Engineer: The target is a JAB domain-containing protein from unclassified Caudoviricetes.

Target sequence: MRLVEVAPDLPQHTLDLLELMAICDAPFESCGVVLKDGSVCRYENVCDEPEHGFDATLEHDLEAVDIIWHSHPNGLQWPSRQDMPTIEEVTGYGHEIRWGIITPGGHINVYVMK

Starting antibody Fv, numbered sequentially along each chain: VH: QVQLVQSGAEVKKPGSSVKVSCKASGGTLKYTPVSWVRQAPGQGLEWMGWIYVTNGITNYAQKFQGRVIITADESSNTAYMELNSLKSEDTAVYYCAKRPDPGLRISSGGNGHALDIWGQGTMVTVSS VL: DIVLTQTPLSLPVSLGDQASISCRSSQSLLYGNGNNYLHWYLQKPGQSPKLLIYKASNRYSGVPDRFSGSGSGTDFTLKISRVEAEDLGVYFCSQYQFGYPYTFGAGTKLELK

Here is the predicted structure of the unmutated complex.
């Protein structure tokens, strides 16, 4: 299996809100979900080194989630090697979740595991 | 903090079946899988399978494939393990185990895959 | 299946001794994210297993700092700097990676001489 980039297919107001959340949390990684109903939810990042990682409790049923996202203030547009275990685990539980990376400049890149 | 409470000890005859329950309190079974692990007297630990309660997806250890059925009832917050065609070698303590509440972590570095919450164990004795 | 081989199987100690337990994996447990998916449990007599160390080197909440884990890939070690009476019991290493079943080492019984 490998990640494949896909179109975000999100309204502009959602893209703007995601960018705002990432900017507001910088230089720390922000994280959260976009729900299937279009809602954007930010989670509290409780990572010990939040400039370099994220750690949060998933507060929603995976069946309700469209995208799990986090920001990379360092500019990496691809999920890091550290991000892969959660992606692979969720896929193994039978969920096809989209994965979002937000970088400086306000661009979200969206991926699916194939 | 979630606690896992299992059904009581059972004595079974060879060829019969046993169904052990595992009820969660102080949390939900919903967001992370419930695993079943057994331990024969004086022996090590042996994983039997897990269930992801939300959608009923199971994964069974090859040794138990065809004999074990793992189920869950989300509304009662209870998971079950049924082992069929019992033999004397199935005499063991059976544990349910899972990762902590409140649920799945999304993180750099993943969920850790460790089982940190264990039920008290259910002794199943198979003898003629 | 990934086989975990623990040594020694029995480790007699006096209280206050340093103890060291080895776990060797038949395949690398180093995941693509740089993590080692090897965990350590203690099972005290008559009790369920309790998590001590997760992902090779991280102490679980409430675990005293006299416990430490190390290693990477296929070779892992659990150390107890000063054994206390409450540390006696059976220590298991375990692993789980996506695509492989959970497996456990055979256990190391830490007991008084």

Analyst: Every structure and binding effect here is computed rather than measured.

Engineer: Heavy-chain Ser107 touches target Asp55 and Thr86, Ser108 hydrogen-bonds to target Phe54, and Arg99 has no steady contact. Is Arg99Gly/Ser107Tyr/Ser108Ala a downgrade from the starting design?

Analyst: Yes, a predicted downgrade, with no reliable binding pose. Losing the Ser108 hydroxyl may matter, but the three substitutions can't be separated.

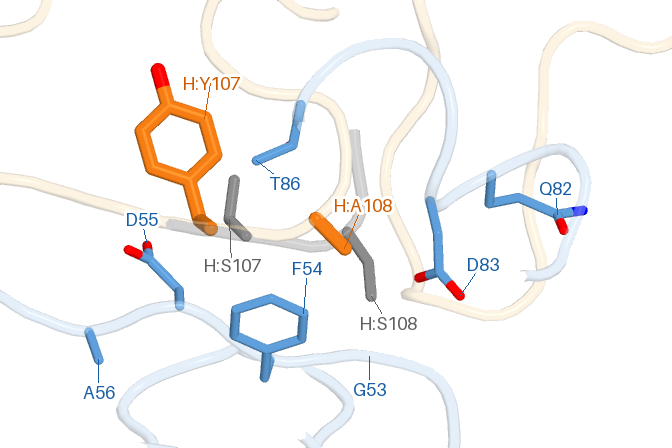
Heavy-chain Ser107Tyr/Ser108Ala near target Phe54, Asp55 and Thr86, with old side chains gray, new ones orange and target residues blue. These views use one predicted model apiece and draw its polar contacts as dashes; the text follows the consensus of the predictions, so the two can differ.

Engineer: Heavy-chain Asn111 hydrogen-bonds to target Glu89, while Pro100 and Gly103 make no steady contact. Should I expect Pro100Asn/Gly103Leu/Ser107Gln/Asn111Tyr to change binding?

Analyst: Yes, for the better in the predictions, making this the current lead. The pose shifts: Leu103 packs against target Leu62 and Glu89, and Gln107 hydrogen-bonds to the backbone of target Asp48 and Glu49. These additions to CDR-H3 may outweigh the lost Asn111 bond.

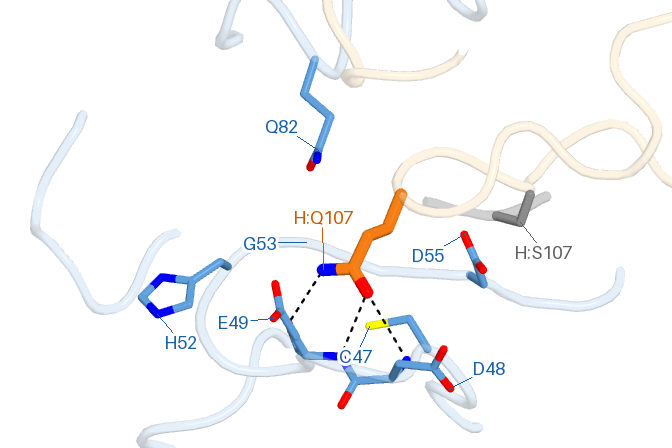
Heavy-chain Ser107Gln near target Asp48, Glu49 and Asp55, with the old binder laid onto the new pose.

Engineer: Heavy-chain Tyr52 contacts target Tyr93 and His95, and Leu104 lies against target Tyr43, Leu58 and Ile68. Light-chain Phe98 also touches target Tyr93. How does binding shift with heavy-chain Tyr52Asn/Leu104Gly plus light-chain Phe98Leu?

Analyst: Sharply downward in the model, leaving no credible pose. Shrinking three packing side chains probably removes too much nonpolar surface.

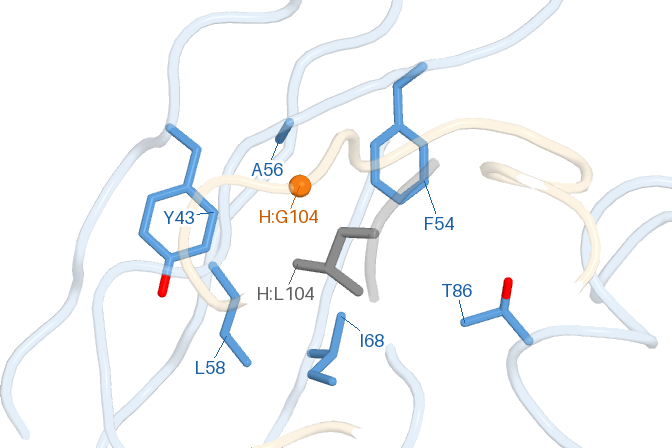
Heavy-chain Leu104Gly, laid onto the earlier pose, near target Tyr43, Leu58 and Ile68.

Engineer: Heavy-chain Arg99 now forms a salt bridge with target Glu89, and Ser108 hydrogen-bonds to target Asp55. Is Arg99Lys/Ser108Tyr an upgrade?

Analyst: No, a large predicted downgrade. Lys99 keeps the bridge, but Tyr108 only grazes the target and Leu103 leaves target Leu62. The bulky ring may disturb the loop's fit.

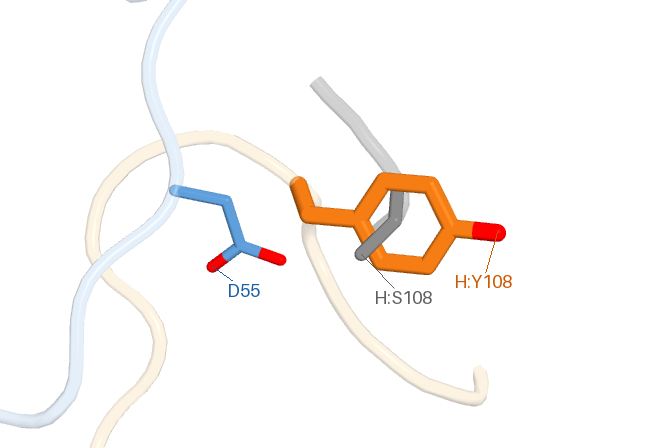
Heavy-chain Ser108Tyr beside target Asp55.

Engineer: In CDR-H2, heavy-chain Asn55 hydrogen-bonds to target Tyr93's backbone, and Ile57 brushes that residue. Does Asn55Lys/Ile57Gln retain less affinity than the current lead?

Analyst: No, it is predicted to hold more, and becomes the lead. Lys55 forms a salt bridge with target Glu63 and lies along target Tyr93 and His95. That charge pairing is the likelier cause, since Gln57 makes little contact.

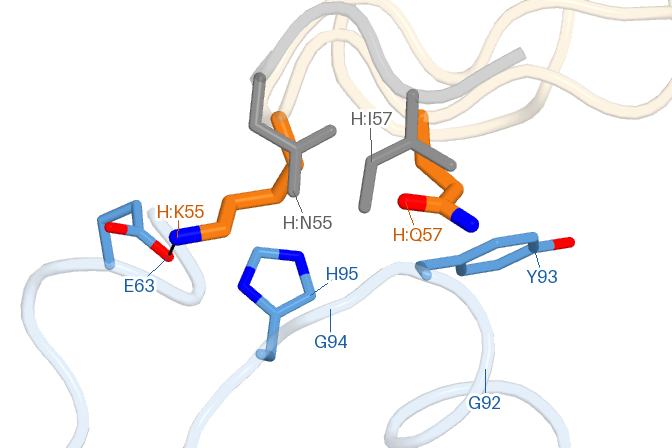
Heavy-chain Asn55Lys/Ile57Gln near target Glu63, Tyr93 and His95.

Engineer: Heavy-chain Tyr52 hydrogen-bonds to target His95, and Gln107 to the backbone of target Asp48 and Glu49. Should Tyr52His/Gln107Glu go into affinity maturation?

Analyst: No; it seems to undermine predicted binding badly, and no dependable pose emerges. Glutamate may be repelled by those acidic residues, and histidine offers less packing surface than tyrosine.

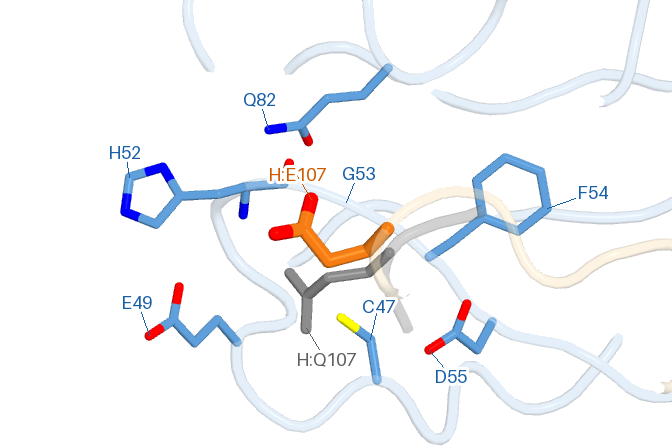
Heavy-chain Gln107Glu near target Glu49 and Asp55.

Engineer: Heavy-chain Leu104 touches target Tyr43, Ile106 touches target Phe54 and Gln82, and Gln107 keeps those bonds. Light-chain Phe98 lies against target Gly92. Is heavy-chain Leu104Ile/Ile106Val/Gln107Met plus light-chain Phe98Tyr a downgrade?

Analyst: Yes, a computed downgrade. Tyr98 gains a hydrogen bond to target Gly92, but Met107 cannot replace glutamine's side-chain bonds, Ile104 loses target Tyr43, and Val106 loses target Gln82. The small losses probably add up.

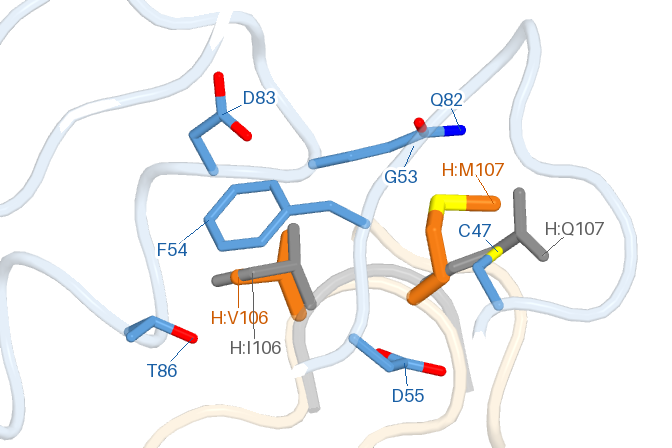
Heavy-chain Ile106Val/Gln107Met near target Phe54, Asp55 and Gln82.

Engineer: Heavy-chain Arg105 touches target Asp55 and hydrogen-bonds to target Ala56, while Tyr52 rests on target Tyr93 and His95. Would Tyr52Asn/Arg105Ile leave binding intact?

Analyst: No, predicted binding gets much worse, without a trustworthy pose. Losing either the ring or the positive charge beside an aspartate could be responsible.

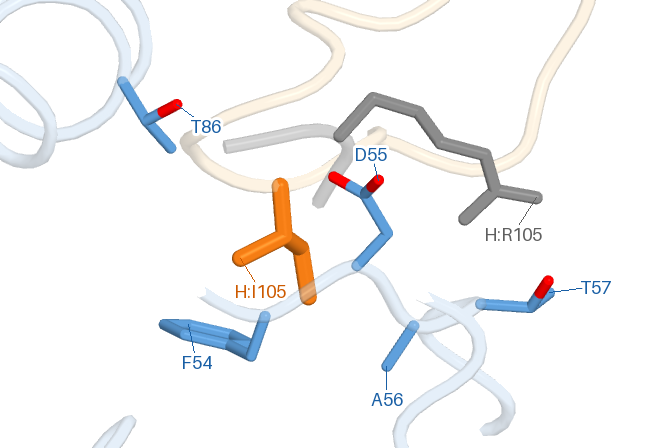
Heavy-chain Arg105Ile near target Asp55, Ala56 and Thr57.

Engineer: Heavy-chain residues 104 to 107 run along target Phe54 to Ala56, joined by backbone hydrogen bonds. How does binding shift with Leu104Tyr/Arg105Val/Ile106Tyr/Gln107Asn?

Analyst: Downward, by prediction. Asn107 finds new hydrogen bonds, but Tyr104 and Val105 only skim the target, and Tyr106 lacks isoleucine's packing. Polar gains apparently don't replace that close fit.

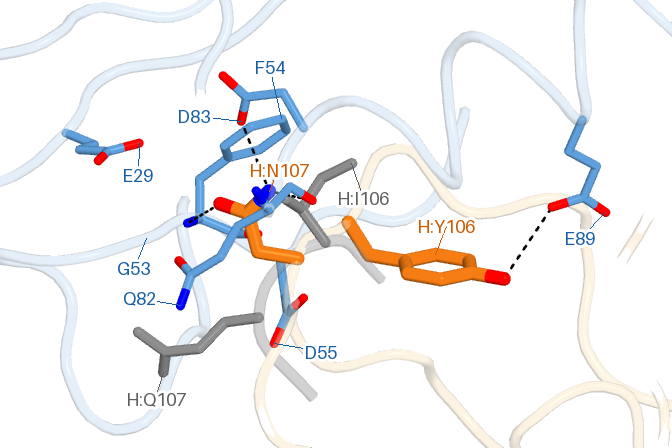
Heavy-chain Ile106Tyr/Gln107Asn near target Phe54, Gln82 and Asp83.

Engineer: Heavy-chain Pro33 touches target Tyr93, Pro102 has no steady contact, and Leu104 still packs against target Tyr43 and Ile68. Is Pro33Leu/Pro102Asp/Leu104Tyr an upgrade?

Analyst: Yes, a predicted upgrade and the new lead. The pose shifts: Leu33 stays on target Tyr93, Tyr104 makes a backbone bond with target Leu58, and heavy-chain Tyr31 gains target Leu62, Glu63 and His95. Replacing two prolines may let the loops resettle. Tyr104 also appeared in the previous variant, so context seems to matter.

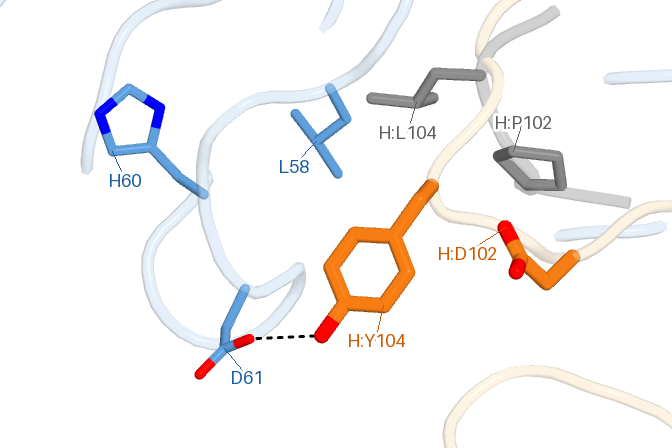
Heavy-chain Pro102Asp/Leu104Tyr near target Leu58, His60 and Asp61, with the old binder laid onto the new pose.

Engineer: Heavy-chain Arg99 bonds with target Glu89 and Tyr93; light-chain Asn58 has no steady contact. Does heavy-chain Arg99His plus light-chain Asn58Asp retain less affinity?

Analyst: No, it holds more in the model and takes the lead. Neither new residue steadily touches the target and a salt bridge disappears, so the contacts don't explain the gain.

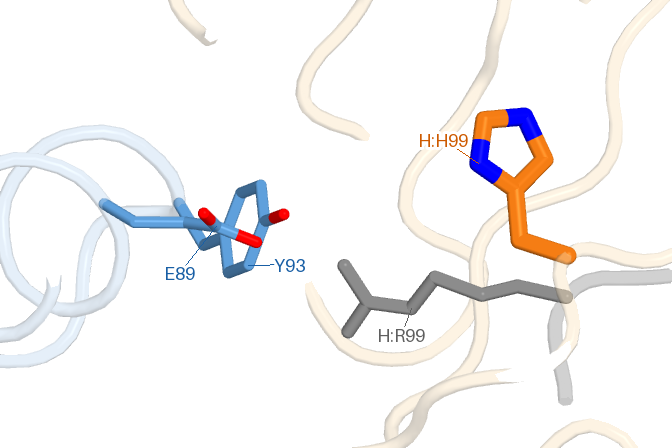
Heavy-chain Arg99His near target Glu89 and Tyr93.

Engineer: Heavy-chain Lys30 pairs with target Asp61, Leu103 packs against target Leu62, Val90 and Tyr93, and Gly109 makes a backbone bond with target Gln82. Should Lys30Val/Leu103Ile/Gly109Ser go into maturation?

Analyst: No; predicted binding drops steeply. Ser109 keeps its bond, but Val30 loses the salt bridge and Ile103 only grazes target Tyr93. Both losses plausibly contribute.

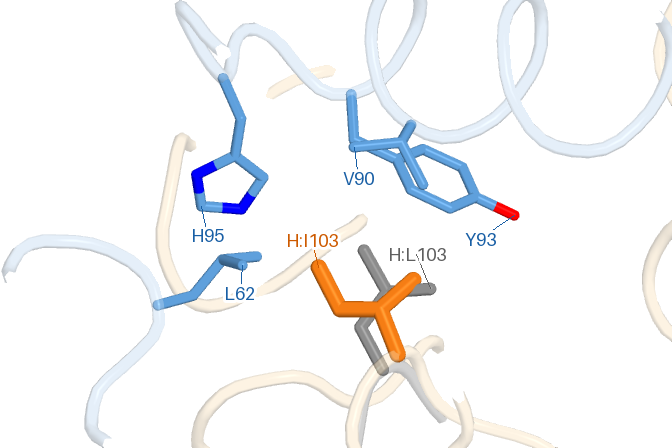
Heavy-chain Leu103Ile near target Leu62, Val90 and Tyr93.

Engineer: Heavy-chain Lys55 pairs with target Glu63, Leu103 covers that nonpolar patch, and His113 hydrogen-bonds to target Glu89. Light-chain Asn33 brushes target Gln82. Is heavy-chain Lys55Asn/Leu103Tyr/His113Arg plus light-chain Asn33Tyr a downgrade?

Analyst: Yes, a large one as modelled. Arg113 forms a salt bridge with target Glu89, and Tyr33 adds packing. These apparently can't offset Asn55 losing target Glu63 and Tyr103 touching only target Tyr93.

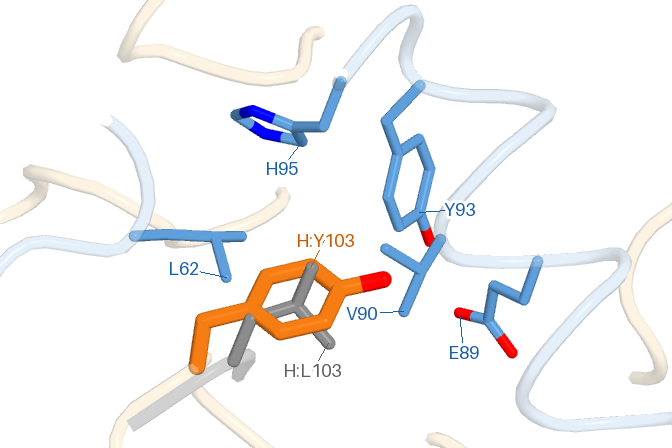
Heavy-chain Leu103Tyr near target Leu62, Val90 and Tyr93.

Engineer: Heavy-chain Tyr52 still contacts target Tyr93 and His95, and Gly109 bonds with target Gln82. Should I expect Tyr52Met/Gly109His to change binding?

Analyst: Yes, much for the worse in the predictions. His109 keeps the backbone bond, but Met52 loses target His95. Tyrosine's ring and hydroxyl may both be needed, although losing glycine's flexibility could also hurt.

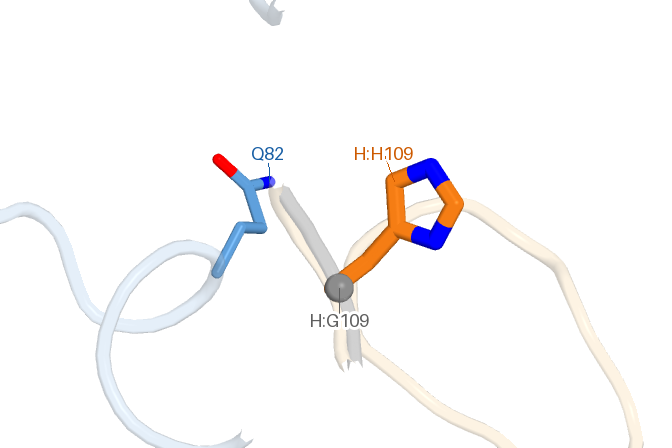
Heavy-chain Gly109His beside target Gln82.

Engineer: Heavy-chain Gly112 and Ala114 make no steady target contact. How does binding shift, if at all, with Gly112Val/Ala114Tyr?

Analyst: Upward in the model, giving a new lead. Neither gains a steady contact, but heavy-chain Tyr31 picks up contacts with target Asp61 and Glu63. The effect may be indirect, through loop shape.

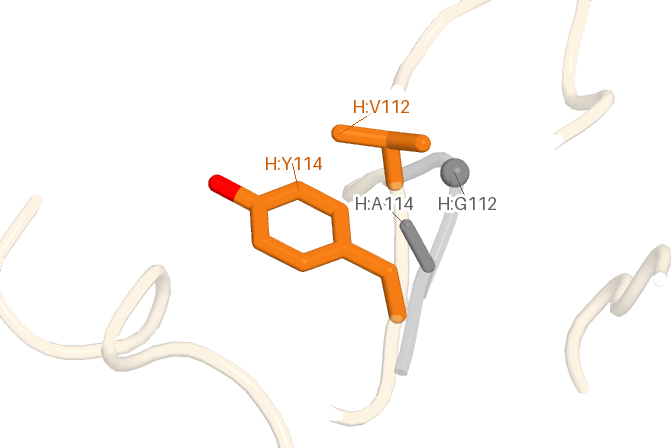
Heavy-chain Gly112Val/Ala114Tyr, with no target residue close enough to draw.

Engineer: Heavy-chain Arg105 now forms a salt bridge with target Asp55 and hydrogen-bonds to target Thr57. Light-chain Gly32 bonds to target Gln82. Is heavy-chain Arg105Met plus light-chain Gly32Ser an upgrade?

Analyst: No, a predicted downgrade. Ser32 keeps its bond, while Met105 packs against target Ala56 and Thr57 but loses both polar interactions, the likely cost.

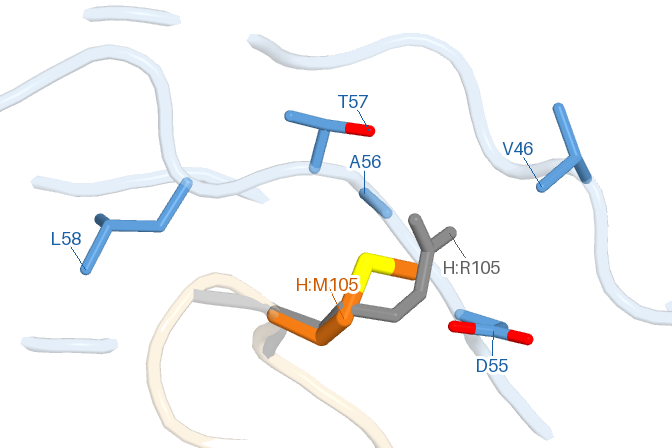
Heavy-chain Arg105Met near target Asp55, Ala56 and Thr57.

Engineer: Heavy-chain His113 hydrogen-bonds to target Glu89 and Tyr93, and Arg105 pairs with target Asp55. Does Arg105Tyr/His113Phe retain less affinity?

Analyst: Yes, far less by prediction, with no convincing pose. Two acidic target residues would lose their partners, which may explain it.

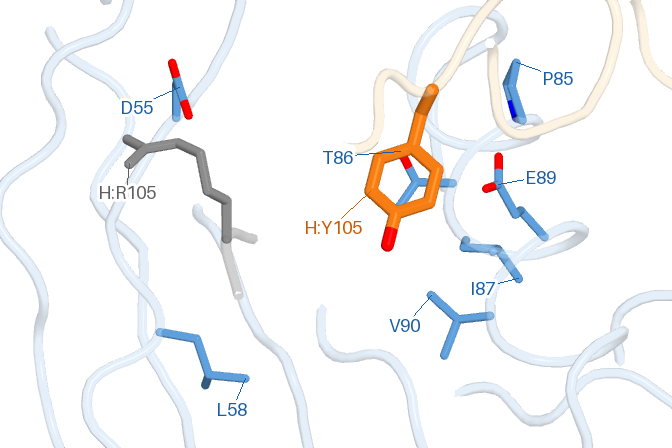
Heavy-chain Arg105Tyr, laid onto the earlier pose, near target Asp55 and Thr86.

Engineer: Which design is best overall, and what does this target want?

Analyst: The lead that gained heavy-chain Gly112Val/Ala114Tyr, which has a confidently modelled interface and is predicted to bind far better than the start.

Final sequence: VH: QVQLVQSGAEVKKPGSSVKVSCKASGGTLKYTLVSWVRQAPGQGLEWMGWIYVTKGQTNYAQKFQGRVIITADESSNTAYMELNSLKSEDTAVYYCAKHNDDLYRIQSGGYVHYLDIWGQGTMVTVSS VL: DIVLTQTPLSLPVSLGDQASISCRSSQSLLYGNGNNYLHWYLQKPGQSPKLLIYKASDRYSGVPDRFSGSGSGTDFTLKISRVEAEDLGVYFCSQYQFGYPYTFGAGTKLELK

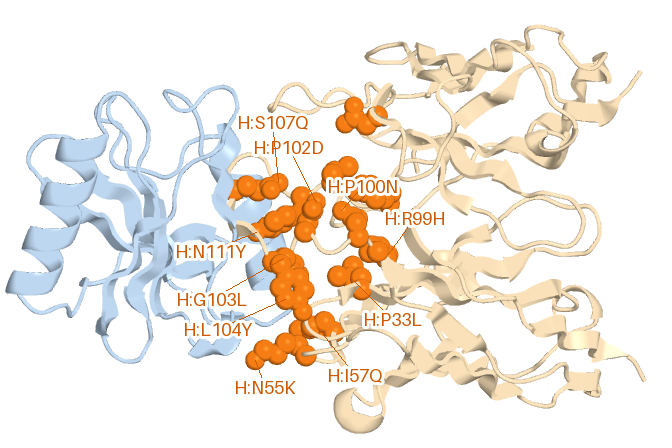
The final complex, with the target pale blue, the binder pale orange and changed side chains as orange spheres.

The predictions favor positive heavy-chain residues facing the target's acids: Lys30 at Asp61, Lys55 at Glu63 and Arg105 at Asp55. Heavy-chain His113 supplies a polar partner for target Glu89. Around target Tyr93, they favor aromatic and aliphatic packing from heavy-chain Leu33, Trp50, Tyr52 and Leu103 and light-chain Phe98, with heavy-chain Tyr31 and Tyr52 covering target His95.

CDR-H3 is modelled making backbone bonds along target Phe54 to Leu58, with heavy-chain Ile106 against nonpolar target Tyr43, Phe54, Leu58 and Ile68. The better designs keep heavy-chain Gln107 and the small Ser108 and Gly109.

The predictions argue against replacing heavy-chain Tyr52, removing the charge at 105, enlarging 108 or 109, or swapping Leu103 for isoleucine or tyrosine. Every variant combines substitutions, so these preferences for individual positions remain inferences.